Mutating a minibinder against a DUF3168 domain protein

The target is a DUF3168 domain-containing protein from Bacillota, possibly one domain of a longer chain: MKNVDSLLKAELEKLGVPVERLKYGGKAACFIVYQLVVGRDTFFSDDEEGAQEFTYQVHVYSKTDYIDILQRLKTALKAAGFYAITIDAETYEQDTGYYHVPVEIKYMEV

The starting binder has 64 residues: MSDEEKAEYLLRRFRYYYRKYRDEGPSNSQLYAAFHETAEDLGFEDQRVVLGMFRFFKRLLAAQ

Modelled complex:
Amino acid sequence: MKNVDSLLKAELEKLGVPVERLKYGGKAACFIVYQLVVGRDTFFSDDEEGAQEFTYQVHVYSKTDYIDILQRLKTALKAAGFYAITIDAETYEQDTGYYHVPVEIKYMEV
Amino acid sequence: MSDEEKAEYLLRRFRYYYRKYRDEGPSNSQLYAAFHETAEDLGFEDQRVVLGMFRFFKRLLAAQ
């Protein structure tokens, strides 16, 4: 878990915007927040060692066009070993003026 | 494509990546991610099945 969390933060930071775990309190026009959703043990047989799958949500917030940063995010995370990268429904937050794009990702410690 | 043909394709594709990156040191997690993507494209969606195939193929290739 600590290794996956550190890997995710490091890869997201390469995108050139502020990246914070859980909460961002700044004013940047584009920033990323991430959080662990769940870690699950995965087994194939009664006598095999387990593997652990982590699911994260990565939230892209932007006041401007975000298509480029989403593509760069997807490419970087695939290369780092994340899979099942799913871009969820885009929304607009009237209160803050940000577009919000939730992205679900998975990582297998195996 | 039959399940047998899909499994053969998956093994062939995985062997290519396994040998290509053996000396460069990709993590098991990076190998699994590439394997998972290919398996999903072929229609294998059960996580237990995909991880089992991954471990079986990896053992098979390590024995060569």
């Amino acid at each position: 878990m600590k290794n996956v969390d550190s890997l995710l933060k490091a890869e997201l930071e390469k995108l050139g915007v502020p990246v914070e775990r859980l909460k961002y309190g700044g004013k940047a026009a584009c920033f990323i927040v991430y959080q662990l959703v769940v870690g699950r043990d995965t087994f194939f047989s009664d006598d095999e060692e387990g593997a652990q799958e982590f699911t994260y949500q990565v939230h892209v917030y932007s006041k401007t066009d975000y298509i480029d940063i989403l593509q760069r995010l997807k490419t970087a995370l695939k290369a780092a070993g994340f899979y099942a990268i799913t871009i969820d429904a885009e929304t607009y937050e009237q209160d803050t003026g940000y577009y919000h794009v939730p992205v679900e990702i998975k990582y297998m410690e195996v | 494509m039959s399940d047998e043909e899909k499994a053969e394709y998956l093994l062939r594709r995985f062997r290519y990546y396994y040998r290509k990156y053996r000396d460069e040191g990709p993590s098991n997690s990076q190998l699994y991610a590439a394997f998972h993507e290919t398996a999903e494209d072929l229609g294998f969606e059960d996580q237990r099945v995909v991880l089992g195939m991954f471990r079986f193929f990896k053992r098979l290739l390590a024995a060569q």

The binder's second helix lies against target residues K78, A79, G81, Y83, Y107, M108 and V110. Its third helix reaches T42, F44, E53 and M108, along with an acidic loop holding E48 and E49. Nothing here is measured; every structure and every effect on binding is a prediction. Each trial mutates the working design, meaning the best binder so far.

The first trial is Q30P+Q47F+R48N+R55K. Binder Q30, in the second helix, hydrogen bonds to the target's A79 backbone. In the third helix, Q47 bonds to target E53 and rests against M108, R48 grazes F43 and F44, and R55 bonds to the E49 backbone. Is this variant a poorer binder? Yes, it is predicted to be far poorer, with no reliable bound position. Proline may strain the helix and phenylalanine cannot keep the bond to E53, but no single mutation can be blamed.

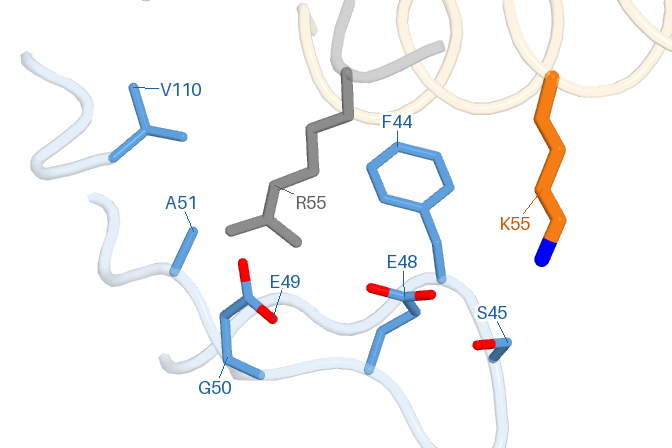
R55K laid onto the earlier design's pose near target E48, E49 and G50, with the old side chain gray, the new one orange and target residues blue. Dashes in these pictures mark polar contacts in a single prediction; the text counts only contacts that most of the models share.

Will S29T+Q30K let the binder engage the target more strongly? Binder S29, in the second helix, sits against target Y107 and bonds to the M108 backbone, while Q30 bonds to A79. No, the modelled binding is much weaker, and the placement becomes uncertain. Threonine's extra methyl may crowd the target strand, or lysine may be a poor substitute for the glutamine amide.

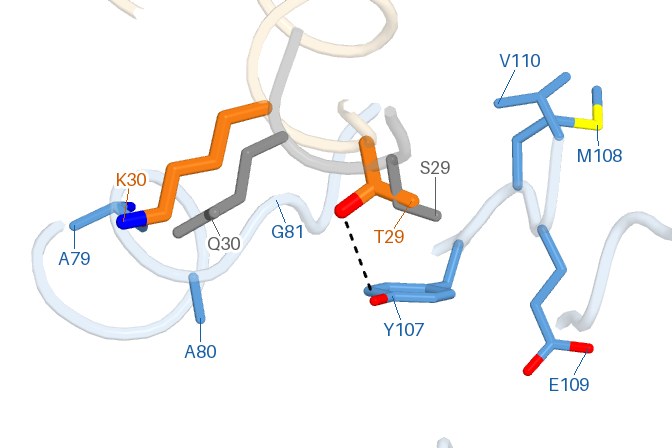
S29T+Q30K with target A79, Y107 and M108.

Does Q30G, which removes the side chain beside target A79, hurt binding? Yes, it hurts in the prediction, and no clear pose emerges. This lone mutation suggests that the glutamine matters, either for its hydrogen bond or because it supports a helix better than glycine does.

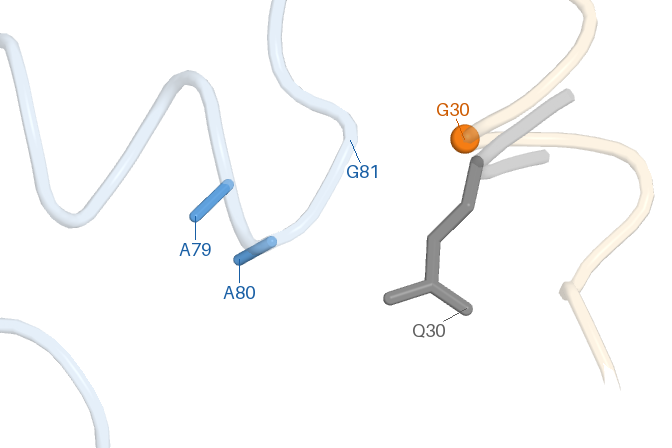
Q30G with target A79, A80 and G81.

Q30E+L51Q changes that same A79 contact along with binder L51, a third-helix residue lying against target T42 and F44. Might this variant be expected to bind more poorly? Yes, poorer binding is expected. E30 only skims target residues 79 to 81, probably because a carboxylate cannot donate a hydrogen bond to a backbone carbonyl. Q51 meets T42 and M108 and bonds to E53, but binder Q47 loses its E53 and M108 contacts and R55 its bond to E49. The new bond seems to come at the expense of old ones.

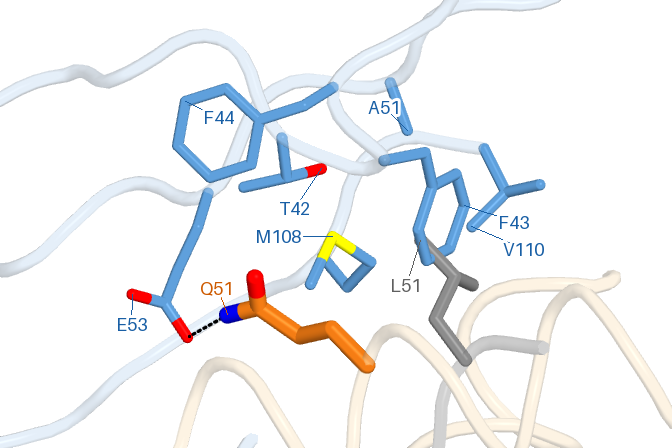
L51Q with target T42, F44, E53 and M108.

Does S29N+Q47M enhance binding? Binder S29 lies by target Y107 and M108, and Q47 bridges E53 and M108. No, it reduces predicted binding and leaves the pose in doubt. Asparagine may be too large for the serine's place, and methionine gives up the polar contact with E53.

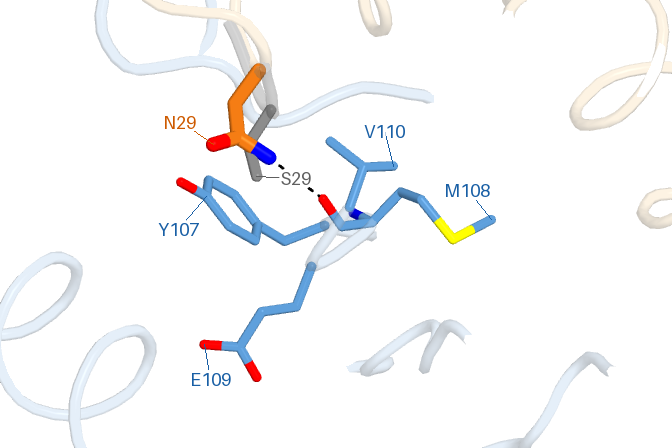
S29N with target Y107, M108 and V110.

S29E+V49I replaces the serine bonded to target M108 and a third-helix valine with no lasting target contact. Is the result a poorer binder? Yes, it is computed to be poorer, without a dependable pose. A long, charged side chain plausibly fits badly so near the target backbone, though V49I could also contribute.

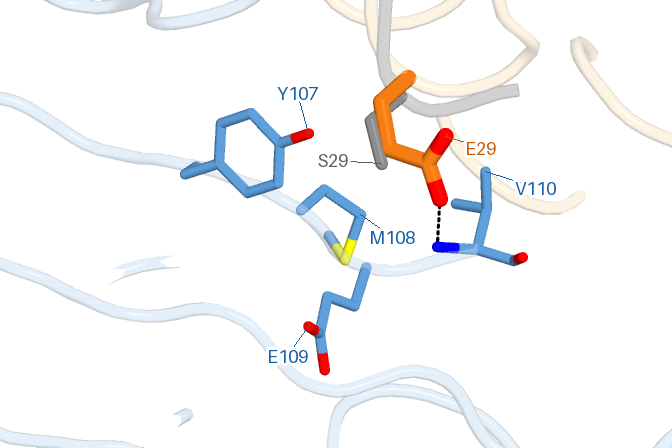
S29E with target Y107, M108 and E109.

Binder K6 sits in the first helix and makes no steady contact with the target. Will K6R let the binder engage more strongly? Yes, more strongly according to the prediction, and K6R enters the working design. The arginine stays clear of the target too, so the contacts do not explain the gain.

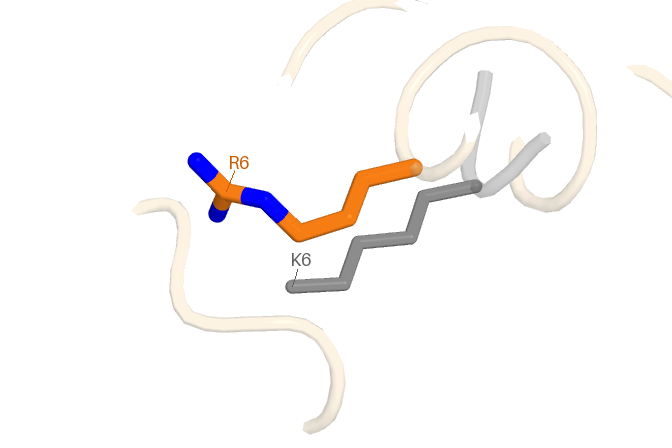
K6R, with no target residue close enough to draw.

Does Q47V hurt binding? The binder's glutamine hydrogen bonds to target E53 and leans on M108. Yes, predicted binding falls sharply, and the binder has no settled position. Valine is shorter and cannot make that bond, which may matter in this particular sequence.

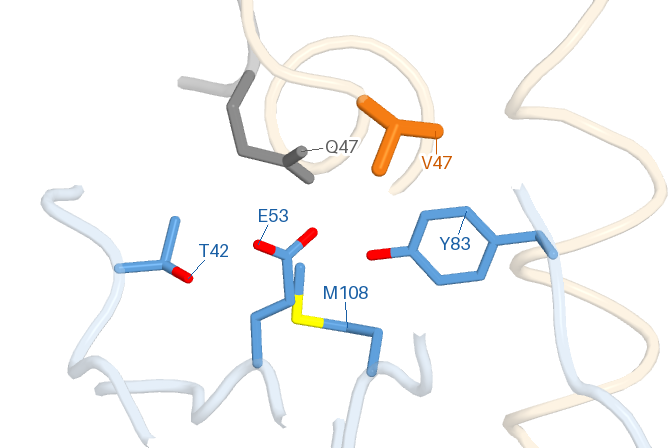
Q47V laid onto the earlier design's pose near target T42, E53 and M108.

Might L11F, at a first-helix position with no regular target contact, be expected to weaken binding? No, binding should be similar. The phenylalanine also stays off the interface, and the working design keeps its leucine.

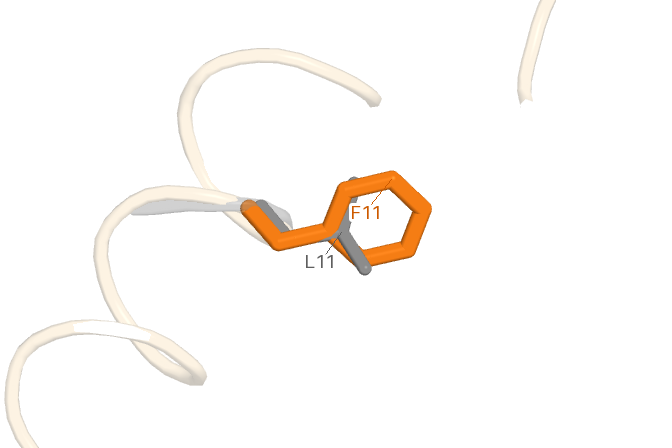
L11F, with no target residue near enough to show.

N28Q+A33V enlarges two second-helix residues: N28, which touches target V110, and A33, which lies against G81 and Y83. Does it enhance binding? No, it greatly reduces modelled binding, and no trustworthy pose remains. Alanine facing a target glycine suggests a close approach that valine could obstruct, although N28Q is not tested separately.

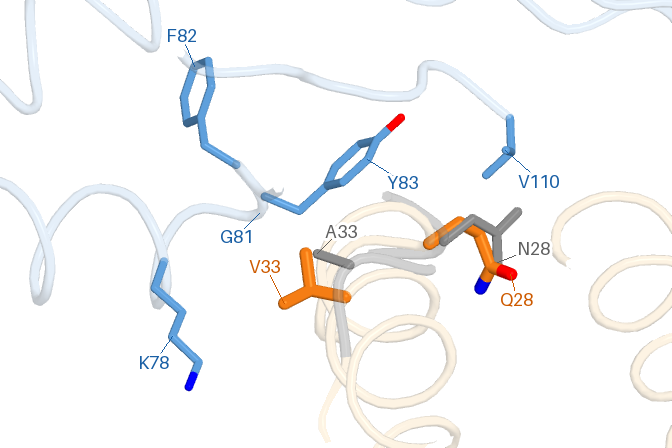
N28Q+A33V with target G81, Y83 and V110.

Is the H36F+E37A+L51Y+R55Y variant a poorer binder? In the second helix, H36 meets target Y83 and E37 forms a salt bridge with K78. In the third, L51 touches T42, and R55 now lies along E49 and bonds to the E49 and G50 backbone. Yes, the prediction is far poorer, with the placement unresolved. Added aromatic bulk and the loss of a positive charge beside the acidic loop are both plausible causes.

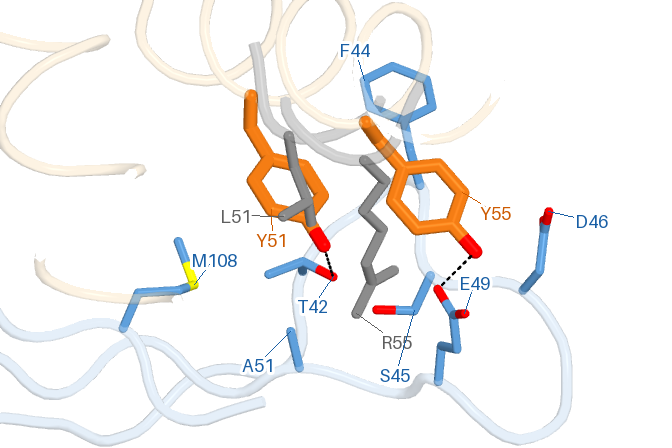
L51Y and R55Y with target T42, F44 and E49.

Will A33R+L51I strengthen the binder's hold? Binder A33 faces target G81 and Y83, and L51 faces T42. No, the computed hold is much weaker and the pose unreliable. Arginine needs far more room than alanine and would bring a positive charge near target K78. Isoleucine's different branching may play a part too.

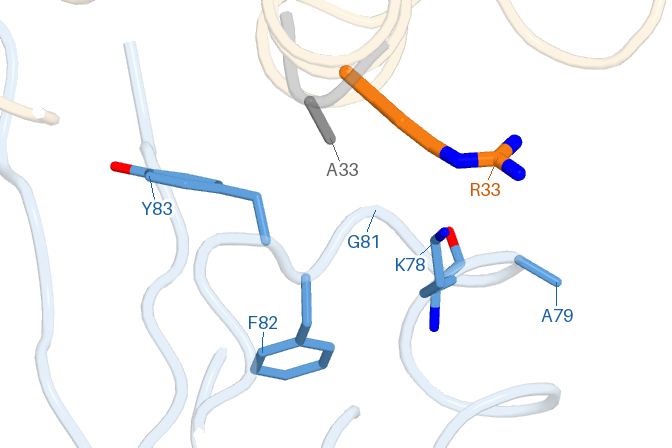
A33R with target K78, G81 and Y83.

N28G+Q30K+Y32K+R55F alters the binder's contacts with target V110, A79, the Y83 and M108 pair, and the E49 loop, respectively. Does it hurt binding? Yes, badly in the prediction, which finds no convincing arrangement. Lysine lacks the flat face that Y32 offers from the second helix, and phenylalanine lacks arginine's hydrogen bond donors, so several losses may add up.

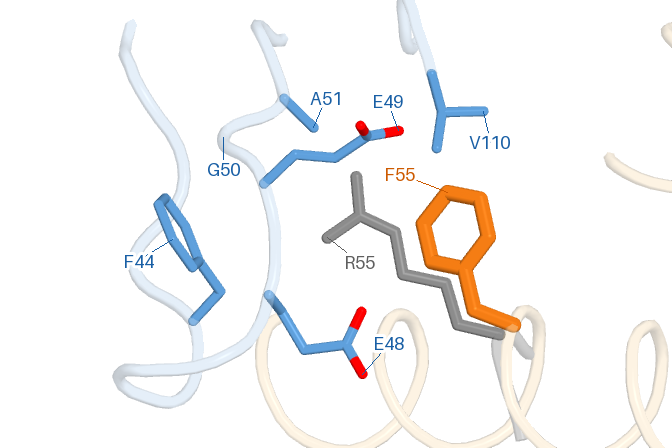
R55F laid onto the earlier design's pose near target E48, E49 and G50.

Binder M53 belongs to the third helix but has no persistent contact with the target. Might M53L be expected to bind more poorly? No, it should bind about equally well. Leucine is similarly hydrophobic and makes no steady contact either. The mutation is not kept.

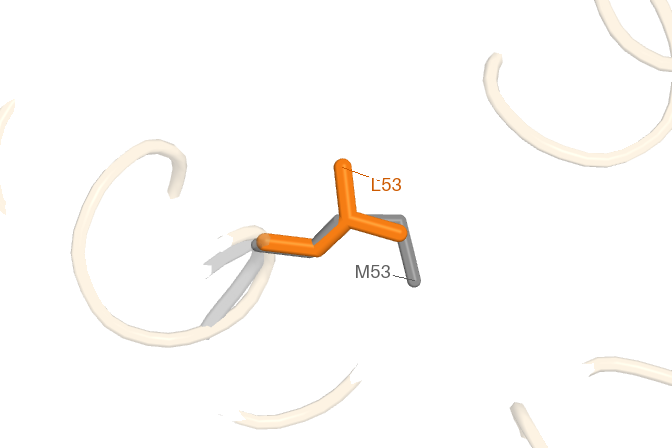
M53L, with no target residue in drawing range.

Does Y9R+Q47V enhance binding? Binder Y9 is in the first helix, off the interface, while Q47 still contacts target E53 and M108. Yes, it enhances predicted binding, and both mutations join the working design. R9 makes no steady contact, V47 only brushes T42, E53 and M108, and binder R55 loses its bond to G50. Since Q47V alone fared so poorly, Y9R makes the difference here, for reasons the contacts do not reveal. The bond to E53 appears dispensable in the right background.

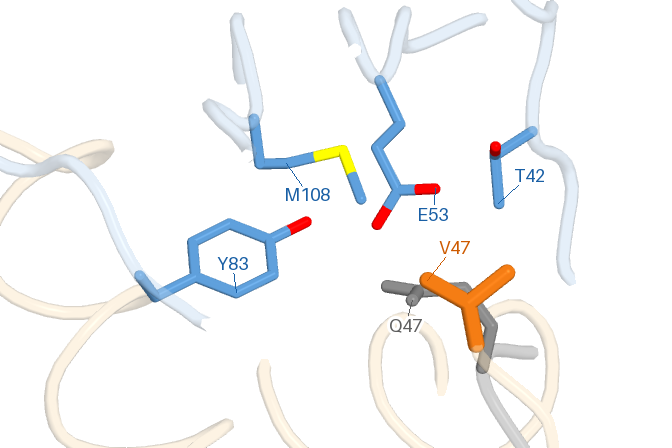
Q47V with target T42, E53 and M108.

Y32I+A33F+H36W+R55T changes the second-helix residues around target Y83, with Y32 also touching M108 and A33 touching G81. It also replaces R55, now salt bridged to target E48 and bonded to the E49 backbone. Is this a poorer binder? Yes, far poorer as modelled, with no well-defined pose. Large rings may crowd Y83, and threonine has neither arginine's reach nor its charge.

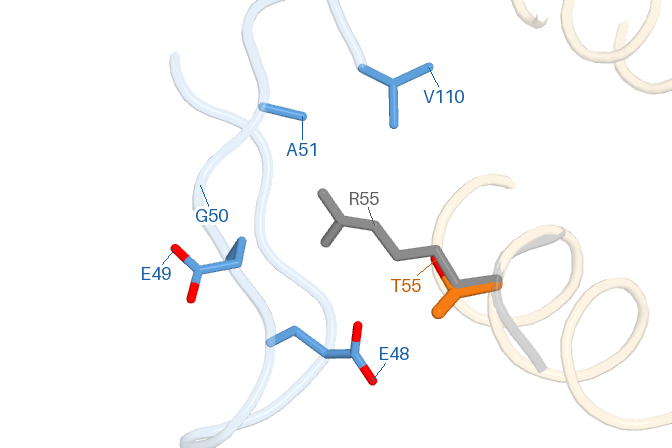
R55T laid onto the earlier design's pose near target E48, E49 and G50.

Will Y16E+R22K+A33G+E37D let the binder engage more strongly? Y16 and R22 are first-helix residues with no steady target contact, A33 lies against target G81 and Y83, and E37 pairs with K78. Yes, stronger binding is predicted, and all four are carried forward. E16 and K22 remain off the interface, and G33 only grazes G81 and Y83. D37 gives up the salt bridge to rest against Y83 and bond to the A84 backbone. Elsewhere, binder S29 trades a hydrogen bond with Y107 for one to the V110 backbone, and R48 and L51 settle against F43. Smaller side chains may let the helix seat differently, though the credit belongs to the whole set.

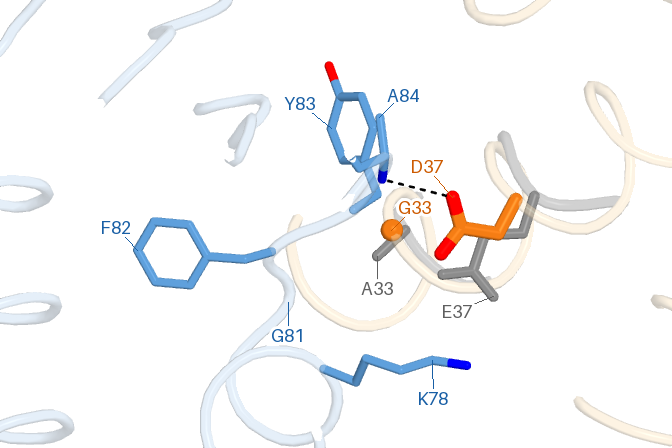
A33G+E37D with target K78, G81, Y83 and A84.

Does S29D+G33I+R48Q+R55K hurt binding? Binder S29 touches target Y107 and bonds to the M108 and V110 backbone, G33 skims G81 and Y83, R48 lies against F43, and R55 holds E48 and E49. Yes, predicted binding drops steeply and the pose becomes uncertain. Positions 29 and 33 again receive larger side chains, which may not fit, and lysine keeps arginine's charge without its broad hydrogen bonding group.

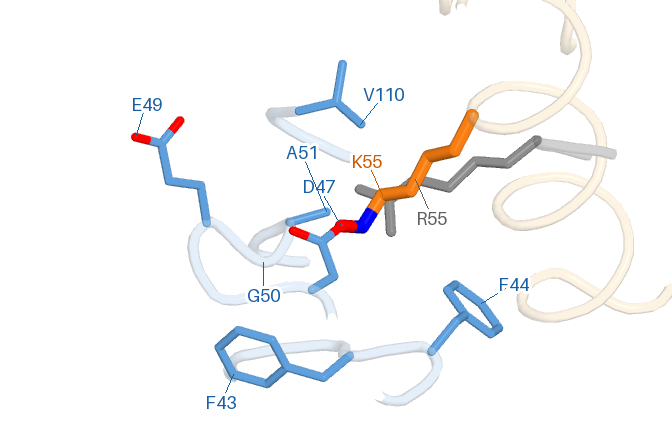
R55K with target F44, E49 and G50.

Might N28R+Q30A+R48E+F54L be expected to bind more poorly? Binder N28 touches target V110, Q30 bonds to A79 and meets G81, R48 rests against F43, and F54, in the third helix, just reaches V110. Yes, much poorer binding is expected, and no firm placement is found. Alanine drops the glutamine's bond, and R48E puts a negative charge on a helix facing an acidic stretch of the target. Either could contribute.

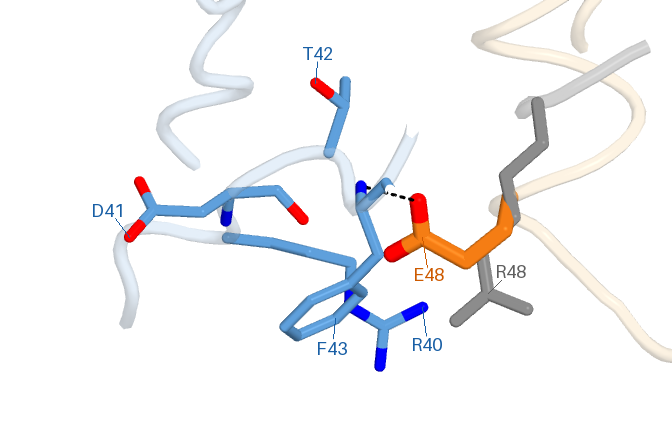
R48E with target D41, T42 and F43.

The best design overall carries K6R+Y9R+Y16E+R22K+A33G+E37D+Q47V. It is predicted to bind far better than the start, with a confidently modelled interface: MSDEERAERLLRRFREYYRKYKDEGPSNSQLYGAFHDTAEDLGFEDVRVVLGMFRFFKRLLAAQ

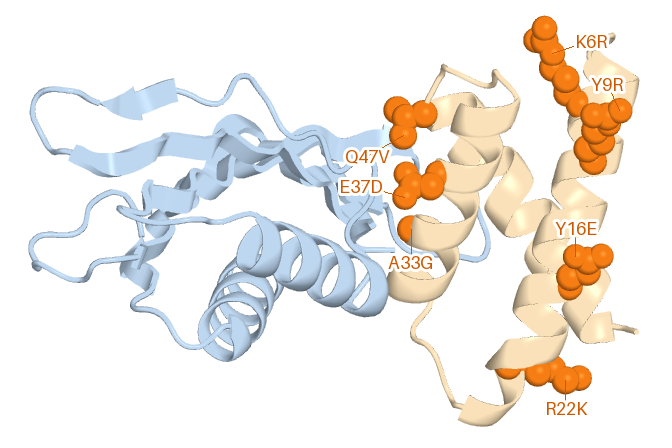
The final complex, with the target pale blue, the binder pale orange and side chains that differ from the start as orange spheres.

Against this target, the predictions favor a second helix that fits closely and hydrogen bonds to exposed backbone. That means a small hydroxyl at binder position 29 for target M108 and V110, a glutamine amide at 30 for A79, and, in the best design, a short aspartate at 37 for A84. N28 covers target V110, while the rings of Y32 and H36 meet Y83. Position 33, opposite G81, appears to need glycine or alanine. On the third helix, the favored design sets R48 and L51 against target F43, and uses R55 and R59 to pair with target E48.

The predictions discourage larger side chains at 29 or 33 and the replacement of Q30 or R55. Every such variant fares worse, although only Q30G is tested alone. The salt bridge to target K78 and the hydrogen bond to E53 can both be given up in a suitable sequence, but valine at 47 is favored only alongside arginine at 9. That pairing and K6R show that the first helix can shift predicted binding without any steady contact with the target.